Recognition of a Pseudonocardia excisionase family protein by a nanobody

The surface covered by the binder was a largely helical face of an excisionase family DNA binding protein from Pseudonocardia, where leucines and a tryptophan lay among several arginines. The binder was a nanobody (VHH), with loops CDR1, CDR2 and CDR3 carried on a framework. No structure or outcome here was measured: each sequence change was judged by how a computational model rated the interface it had predicted.

Target sequence: MSGVPDRLLNSSELAELLHVNVKTVQRWVRAGRIRPTMTTPGGQYRFSLDDVREQLGQPRRRPDAD

Starting nanobody: QVQLVESGGGLVRPGGSLRLSCAASGSISSSIIMGWYRQAPGKQRELVARIIGRLILDYADSVKGRFTISRDNAKNAVYLQMNSLKPEDTAVYYCNARDIVNPSDEYWGQGTQVTVSS

Predicted starting complex, target first:
Amino acid sequence: MSGVPDRLLNSSELAELLHVNVKTVQRWVRAGRIRPTMTTPGGQYRFSLDDVREQLGQPRRRPDAD
Amino acid sequence: QVQLVESGGGLVRPGGSLRLSCAASGSISSSIIMGWYRQAPGKQRELVARIIGRLILDYADSVKGRFTISRDNAKNAVYLQMNSLKPEDTAVYYCNARDIVNPSDEYWGQGTQVTVSS
């Protein structure tokens, strides 16, 4: 488990960082390809960049074997 | 519907550098992960690096600090800058593109040979 993230991004901030449309980020969440790090009480998604990287990359990066 | 063409491979001495390029033709969705894989003689193909949009996703442990993946937003191109090359980096390097929403939409280039030798 990585350390505590510096800050969480909303969907628009994540989309800007990735150079994609915010609708694309929302579609990824609906398709189950990416899960938000947390959801606010108002239902807004929040993302840690490290969490996004792990979910889209190779999440099985472990020090020991299976 | 996407064609990937690699270039920039060649013969280089240990400690040298190469820059691989992969040009994509056709439509590239914003959901496409692009990356580099390599296959050395007698070994299975292995991941080297992946990128989506401007976000670098991962590097193989063996190349961290030496290789850099990047993407040119204007040209639908991905690059691999390879520094401090070692004989163990000798392989055919393949460009790959895969849609994260629809993983069956995957494309491979023909590969480019990188040889690191005295």

Numbering is sequential along each chain and follows no antibody scheme. All changes were in the nanobody, and each variant was built from and compared with the current lead, initially the starting design.

Variant 1. R54W with L55Y, both in CDR2, gave a poorer predicted binder. In the current lead, Arg54 rested against target His19 and made a backbone hydrogen bond with Leu18, while Leu55 lay against target Leu18, Leu49 and Arg53. The variant could not be placed with confidence. Adjacent aromatic rings may have been too bulky for this patch, though neither was tested alone.

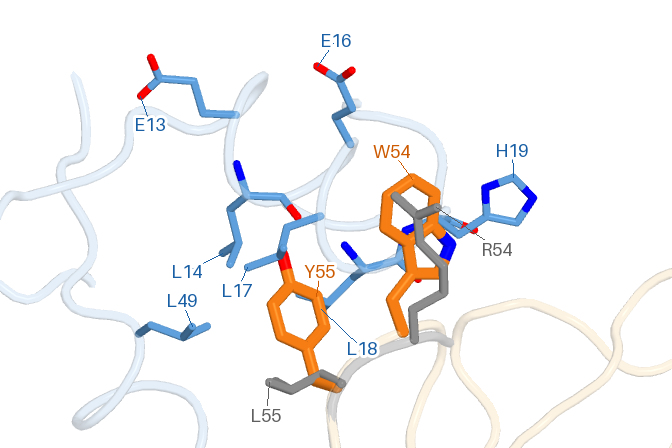
R54W and L55Y overlaid on the earlier pose near target Leu18, His19 and Leu49, with old side chains gray, new ones orange and target residues blue. Each close-up shows one of several predicted models, with close polar atoms joined by dashes; the description keeps to bonds found in a majority of the models.

Variant 2. The CDR2 changes I52R, G53A and L57E were predicted to be deleterious. Ile52 had contacted target Trp28, Gly53 had grazed Leu18, and Leu57 had leaned on Arg53 and Leu56. No reliable pose emerged. Putting charges at nonpolar contacts was a plausible cost, as was adding a methyl group at the glycine.

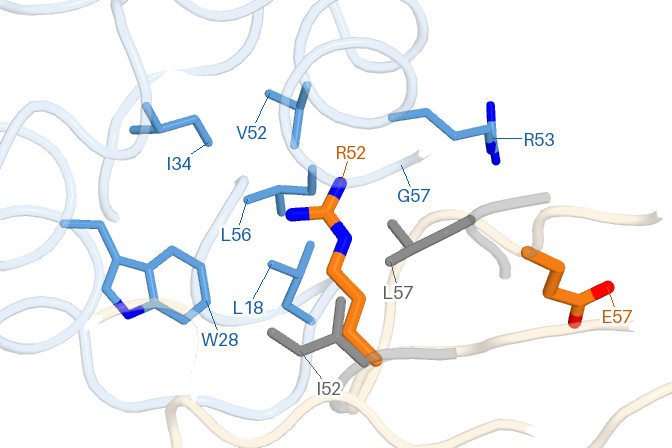
I52R and L57E overlaid on the earlier pose near target Trp28, Arg53 and Leu56.

Variant 3. I56Q and L57Q, in CDR2, were together predicted to be neutral, and the current lead was kept. The nanobody adopted a different pose. Residue 56 exchanged its backbone hydrogen bond to target Arg53 for contact with Trp28, and Gln57 found no lasting partner in place of Arg53 and Leu56. The similar outcome therefore said little about how glutamine would suit the original pose.

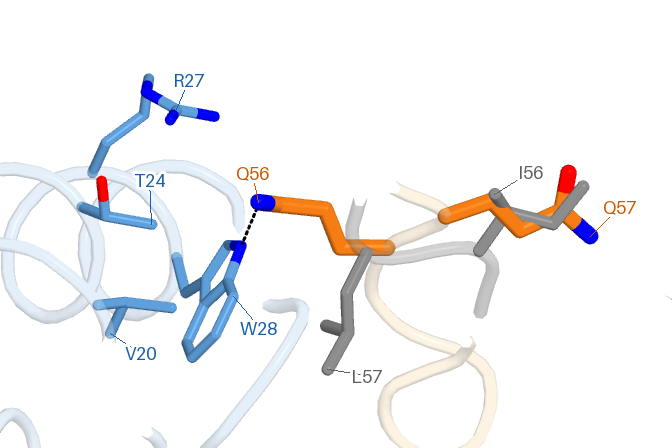
I56Q and L57Q near target Thr24, Arg27 and Trp28, with the old binder overlaid on the new pose.

Variant 4. With G53T alone, predicted binding was weaker. This CDR2 glycine had only brushed target Leu18, yet threonine left the complex without a well-defined pose. Glycine takes little room and permits backbone angles that a branched residue resists, so the loop probably needed its small size or its flexibility.

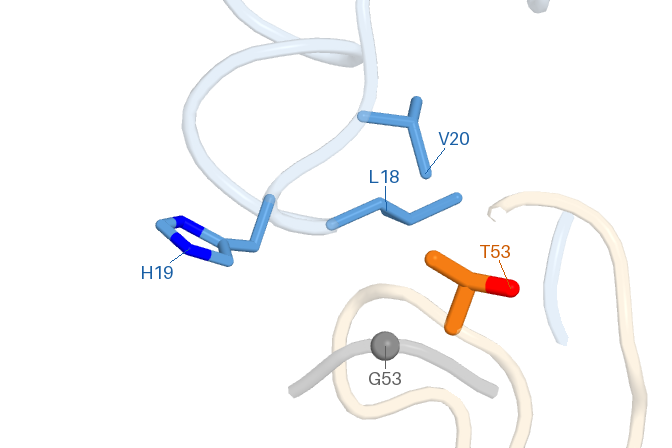
G53T overlaid on the earlier pose near target Leu18, His19 and Val20.

Variant 5. I100F, in CDR3, made a far better predicted binder and became the current lead. Ile100 had contacted target Trp28 and Arg33, with a backbone hydrogen bond to the latter. Phe100 lacked that bond but touched both residues and also reached Leu56, suggesting that a broad ring filled this site better. As the pose shifted, binder Ile52 moved from Trp28 to Leu56, Arg54 and Leu55 engaged target Leu17, and Ser31 lost its hydrogen bond to Arg27.

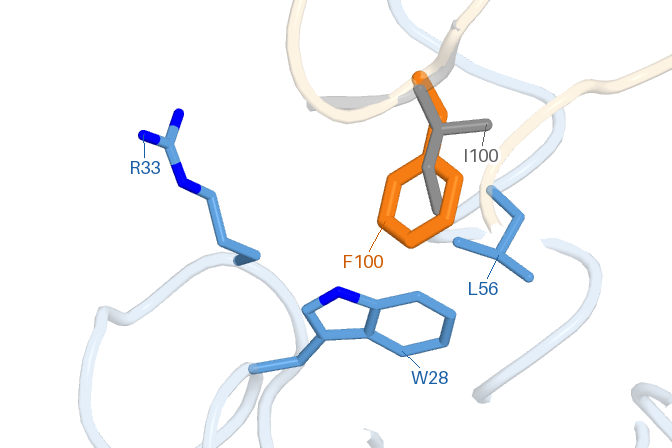
I100F near target Trp28, Arg33 and Leu56, with the old binder overlaid on the new pose.

Variant 6. S31Y in CDR1 with L57F in CDR2 underperformed badly in silico. Ser31 had sat against target Trp28, and Leu57 against Arg53 and Leu56. The model found no convincing placement once both were aromatic. Either ring might have crowded a contact that the smaller residue already filled.

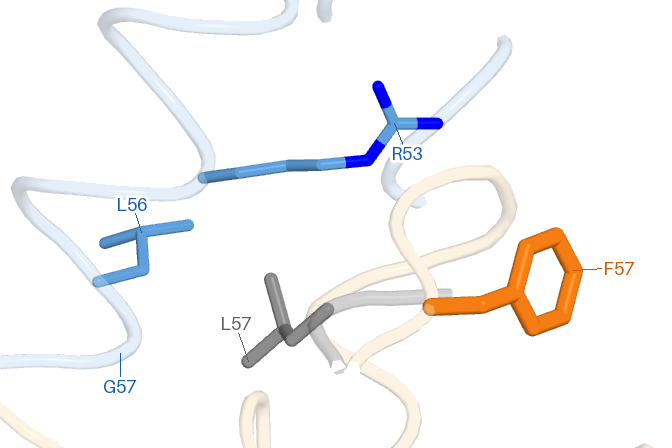
L57F overlaid on the earlier pose near target Arg53, Leu56 and Gly57.

Variant 7. The CDR2 pair L55F and I56Y was computed to be strongly unfavorable. Leu55 had nestled against target Leu17, Leu18 and Arg53, and the Ile56 backbone had bonded to Arg53. In a different pose, Phe55 met Trp28, Arg33 and Leu56, the site Phe100 had occupied, while Tyr56 met Val20, Thr24 and Trp28. These new contacts apparently did not make up for the arrangement they displaced.

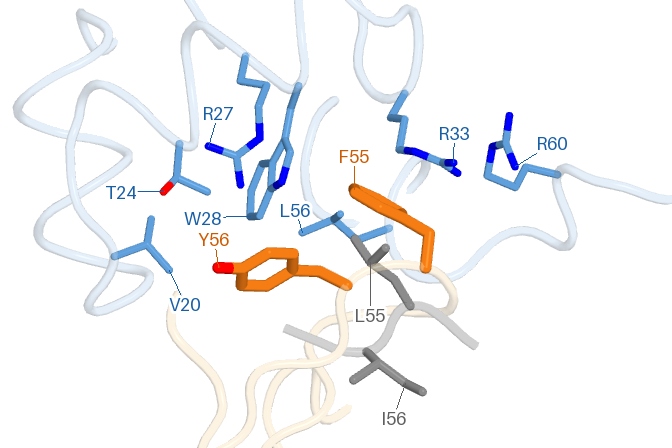
L55F and I56Y near target Val20, Trp28, Arg33 and Leu56, with the old binder overlaid on the new pose.

Variant 8. S30R in CDR1 with F100L in CDR3 yielded a poorer predicted binder. Residue 30 stayed at the fringe, near target Val20. Leu100 kept Trp28 and Leu56 and made a backbone hydrogen bond to Arg33, but no longer lay against that arginine; binder Ile52 also lost Leu56. Removing the ring may have been the cost, although another positive charge near a basic target could have contributed.

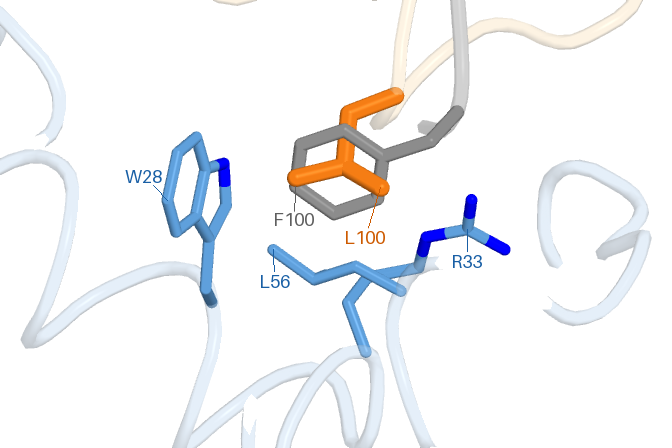
F100L beside target Trp28, Arg33 and Leu56.

Variant 9. R98S and V101D, both in CDR3, outperformed the current lead in silico and were carried forward. Arg98 had lain against target Arg60, whereas Ser98 had no persistent contact. Val101 had touched Trp28 and Arg33; Asp101 stayed against Trp28, hydrogen-bonded to it and formed a salt bridge with Arg27. Phe100 took over the backbone bond to Arg33 from residue 101 and reached target Ile34, while Ile52 lost Leu56. Both changes plausibly improved the charge match, but their shares could not be separated.

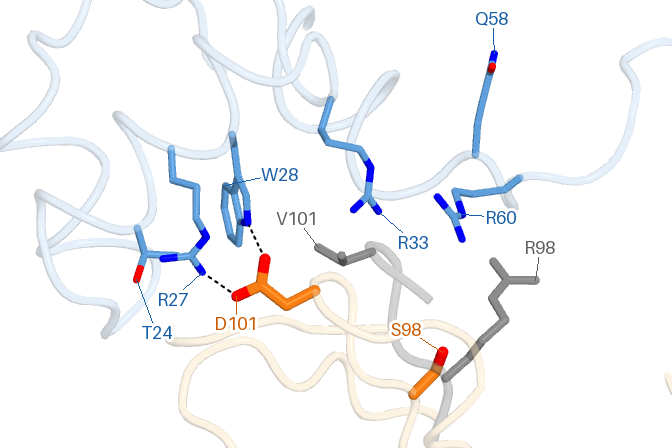
R98S and V101D near target Arg27, Trp28, Arg33 and Arg60.

Variant 10. G53N in CDR2 with D101F in CDR3 was predicted to be highly deleterious. Phenylalanine could supply neither the salt bridge to target Arg27 nor the side-chain hydrogen bond to Trp28. Asparagine meanwhile added bulk where glycine had skimmed Leu17, Leu18 and His19. Either could explain why the pose became uncertain.

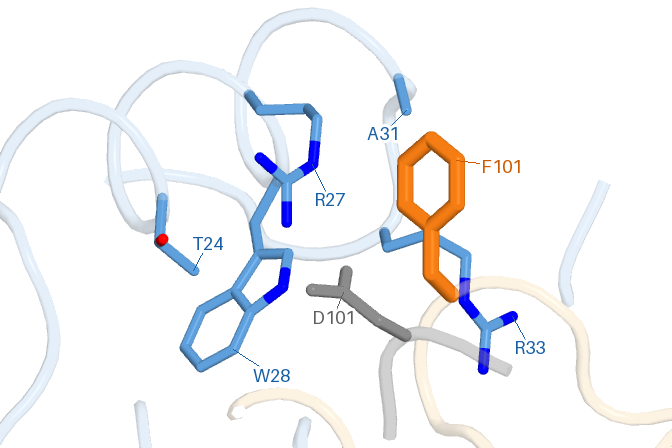
D101F near target Thr24, Arg27, Trp28 and Arg33.

Variant 11. I28L in CDR1, with R50I and R54G in CDR2, was computed to be favorable, and all three were retained. Binder residue 28 had no stable contact before or after. Ile50 lay against target Arg60, replacing the contact and hydrogen bond between Arg50 and Gly57. Gly54 gave up His19 but kept the backbone bond with Leu17, which needed no side chain. Ile52 regained Leu56 and Leu55 reached Leu49, while Ser30 and Pro103 lost contacts. Shedding positive charge may have helped, though no change was isolated.

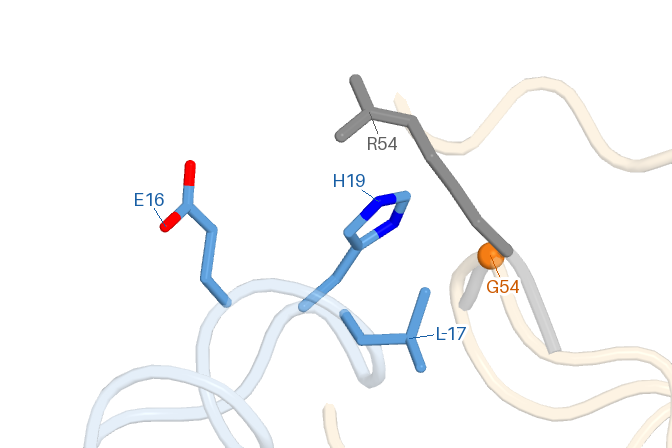
R54G beside target Glu16, Leu17 and His19.

Variant 12. I33P in CDR1, with G53R and G54S in CDR2, made predicted binding much weaker. Ile33 had contacted target Arg60, and the glycines had run alongside Leu17, Leu18 and His19. No pose could be trusted afterward. Proline restricts the backbone and arginine is far larger than glycine, so either loop may have been distorted.

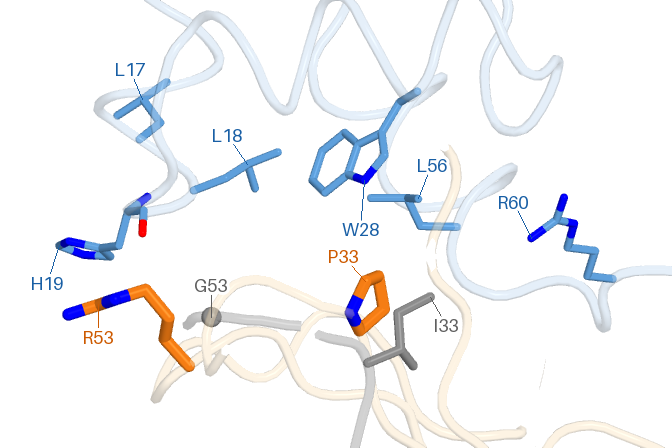
I33P and G53R near target Leu17, Leu18, His19 and Arg60.

Variant 13. The CDR2 changes I50S, G54R and L57M produced a far poorer predicted binder, which lacked a settled pose. Serine offered less nonpolar surface than Ile50 had presented to target Arg60, and methionine was more flexible than the leucine against Arg53 and Leu56. Arg54 had bonded to the Leu17 backbone in earlier leads, so its return alone was not an obvious explanation.

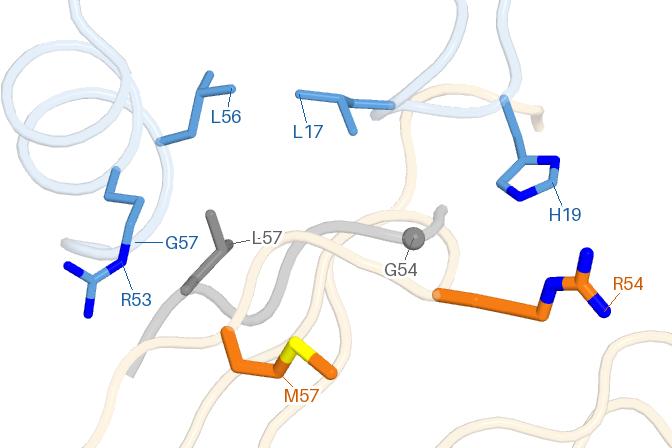
G54R and L57M near target Leu17, His19, Arg53 and Leu56.

Variant 14. I52L in CDR2 with E106N in CDR3 was predicted to be beneficial, and the variant became the current lead. Leu52 contacted target Leu18 where Ile52 had contacted Leu56, and residue 106 remained without a steady partner. Binder Leu57 lost Arg53, but framework residues Tyr37, Arg45 and Trp108 now gathered against target Pro63. This wider footprint may account for the gain, although the contacts did not reveal which change produced it.

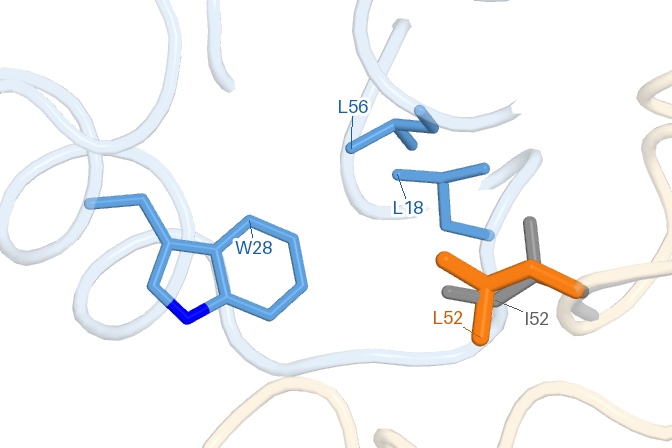
I52L among target Leu18, Trp28 and Leu56.

Variant 15. S30N in CDR1, with I50Q and G54V in CDR2, underperformed by a wide margin in silico. Ser30 had been only loosely near target Leu18, His19 and Val20. Glutamine put a polar group where Ile50 had met Arg60, and branched valine may have strained the backbone that bonded to Leu17. Without a dependable pose, these explanations remained conjecture.

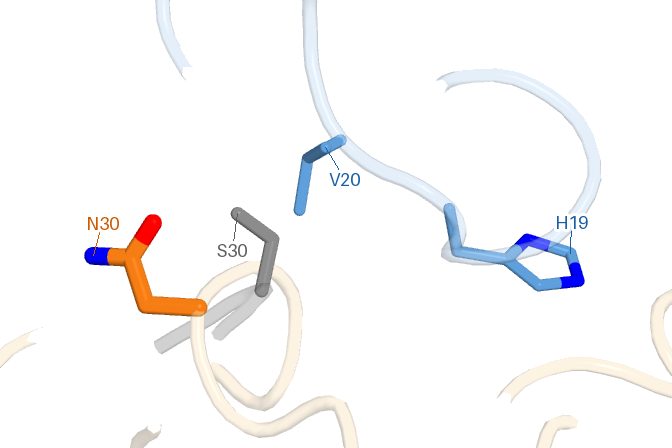
S30N beside target His19 and Val20.

Variant 16. I56W, in CDR2, left predicted binding essentially unchanged and was not adopted. Trp56 preserved the backbone hydrogen bond to target Arg53 and also lay against that residue. Framework Leu47 and Asn73 picked up target Arg60 and His19, respectively, but binder Leu55 lost Leu17 and Arg53. The gains and losses appeared to cancel.

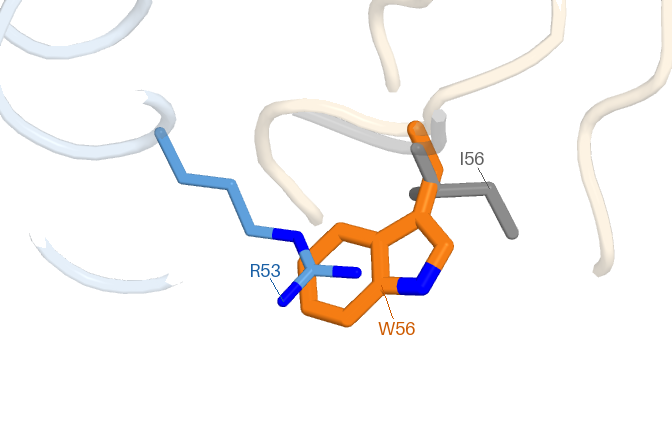
I56W beside target Arg53.

Variant 17. S30L in CDR1 with F100W in CDR3 was computed to be unfavorable. Leu30 remained as peripheral as the serine. Trp100 kept the contacts with target Trp28, Arg33 and Leu56, including the backbone bond, and extended to Pro59, while binder Ile33 lost Arg60. The larger ring may have disturbed its neighbors, but the contacts did not clearly explain the decline.

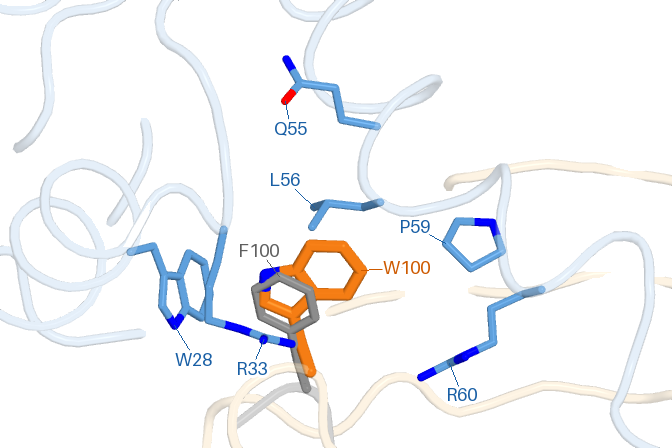
F100W among target Trp28, Arg33, Leu56 and Pro59.

Variant 18. With S31Q in CDR1 and G53L and L55Y in CDR2, predicted binding was far weaker. Ser31 had touched target Trp28, Gly53 had passed close to Leu17, Leu18 and His19, and Leu55 had fitted among Leu17, Leu18, Leu49 and Arg53. Every replacement was larger, and crowding was a likely reason that no credible pose was found.

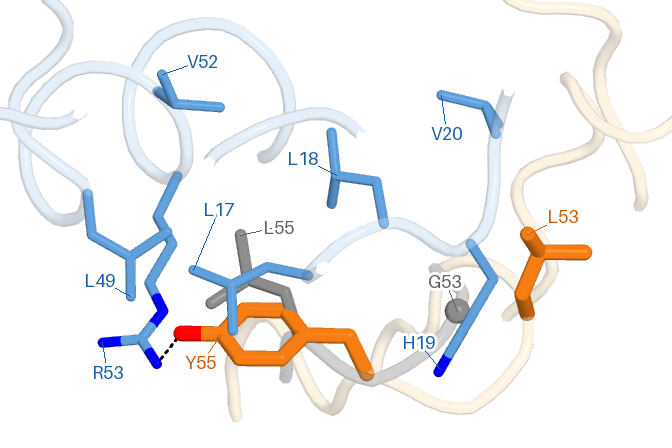
G53L and L55Y near target Leu17, Leu18, Leu49 and Arg53.

The best design overall was variant 14, which carried I28L, R50I, I52L, R54G, R98S, I100F, V101D and E106N. It was a far better predicted binder than the starting nanobody, and its interface was modelled with confidence.

Final nanobody: QVQLVESGGGLVRPGGSLRLSCAASGSLSSSIIMGWYRQAPGKQRELVAIILGGLILDYADSVKGRFTISRDNAKNAVYLQMNSLKPEDTAVYYCNASDFDNPSDNYWGQGTQVTVSS

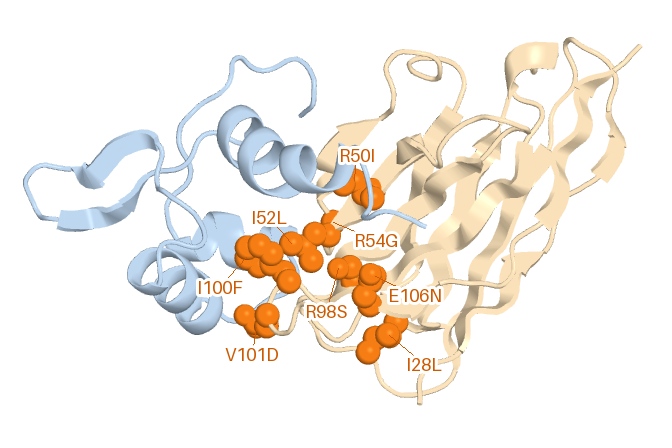
The whole final complex, with the target pale blue, the binder pale orange and side chains that differ from the start as orange spheres.

The predictions favored a binder that filled two nonpolar sites and complemented the arginines around them. The site formed by target Trp28, Arg33 and Leu56 was best served by phenylalanine at binder position 100, the only gain traced to a single change. Leucine and tryptophan there fared worse, though each came with a change at position 30. Beside it, the favored Asp101 paired with target Arg27 and hydrogen-bonded to Trp28, against which the small Ser31 also rested.

The second site, around target Leu17, Leu18, Leu49 and Arg53, suited a compact, aliphatic CDR2: Leu52 and Leu55 for nonpolar contact, glycine at 53, and backbone hydrogen bonds from positions 54 and 56, where the side chain seemed less critical. Binder Leu57 covered target Leu56. Farther along the target, Ile33 and Ile50 lay against Arg60, Asp58 formed a salt bridge with Arg61, and the framework covered Pro63.

The predictions argued against any side chain at position 53, aromatic rings at 55, loss of the acid at 101 and added positive charge, although most of this evidence came from combined changes. Extra bulk was favored only where the target appeared to have room for it.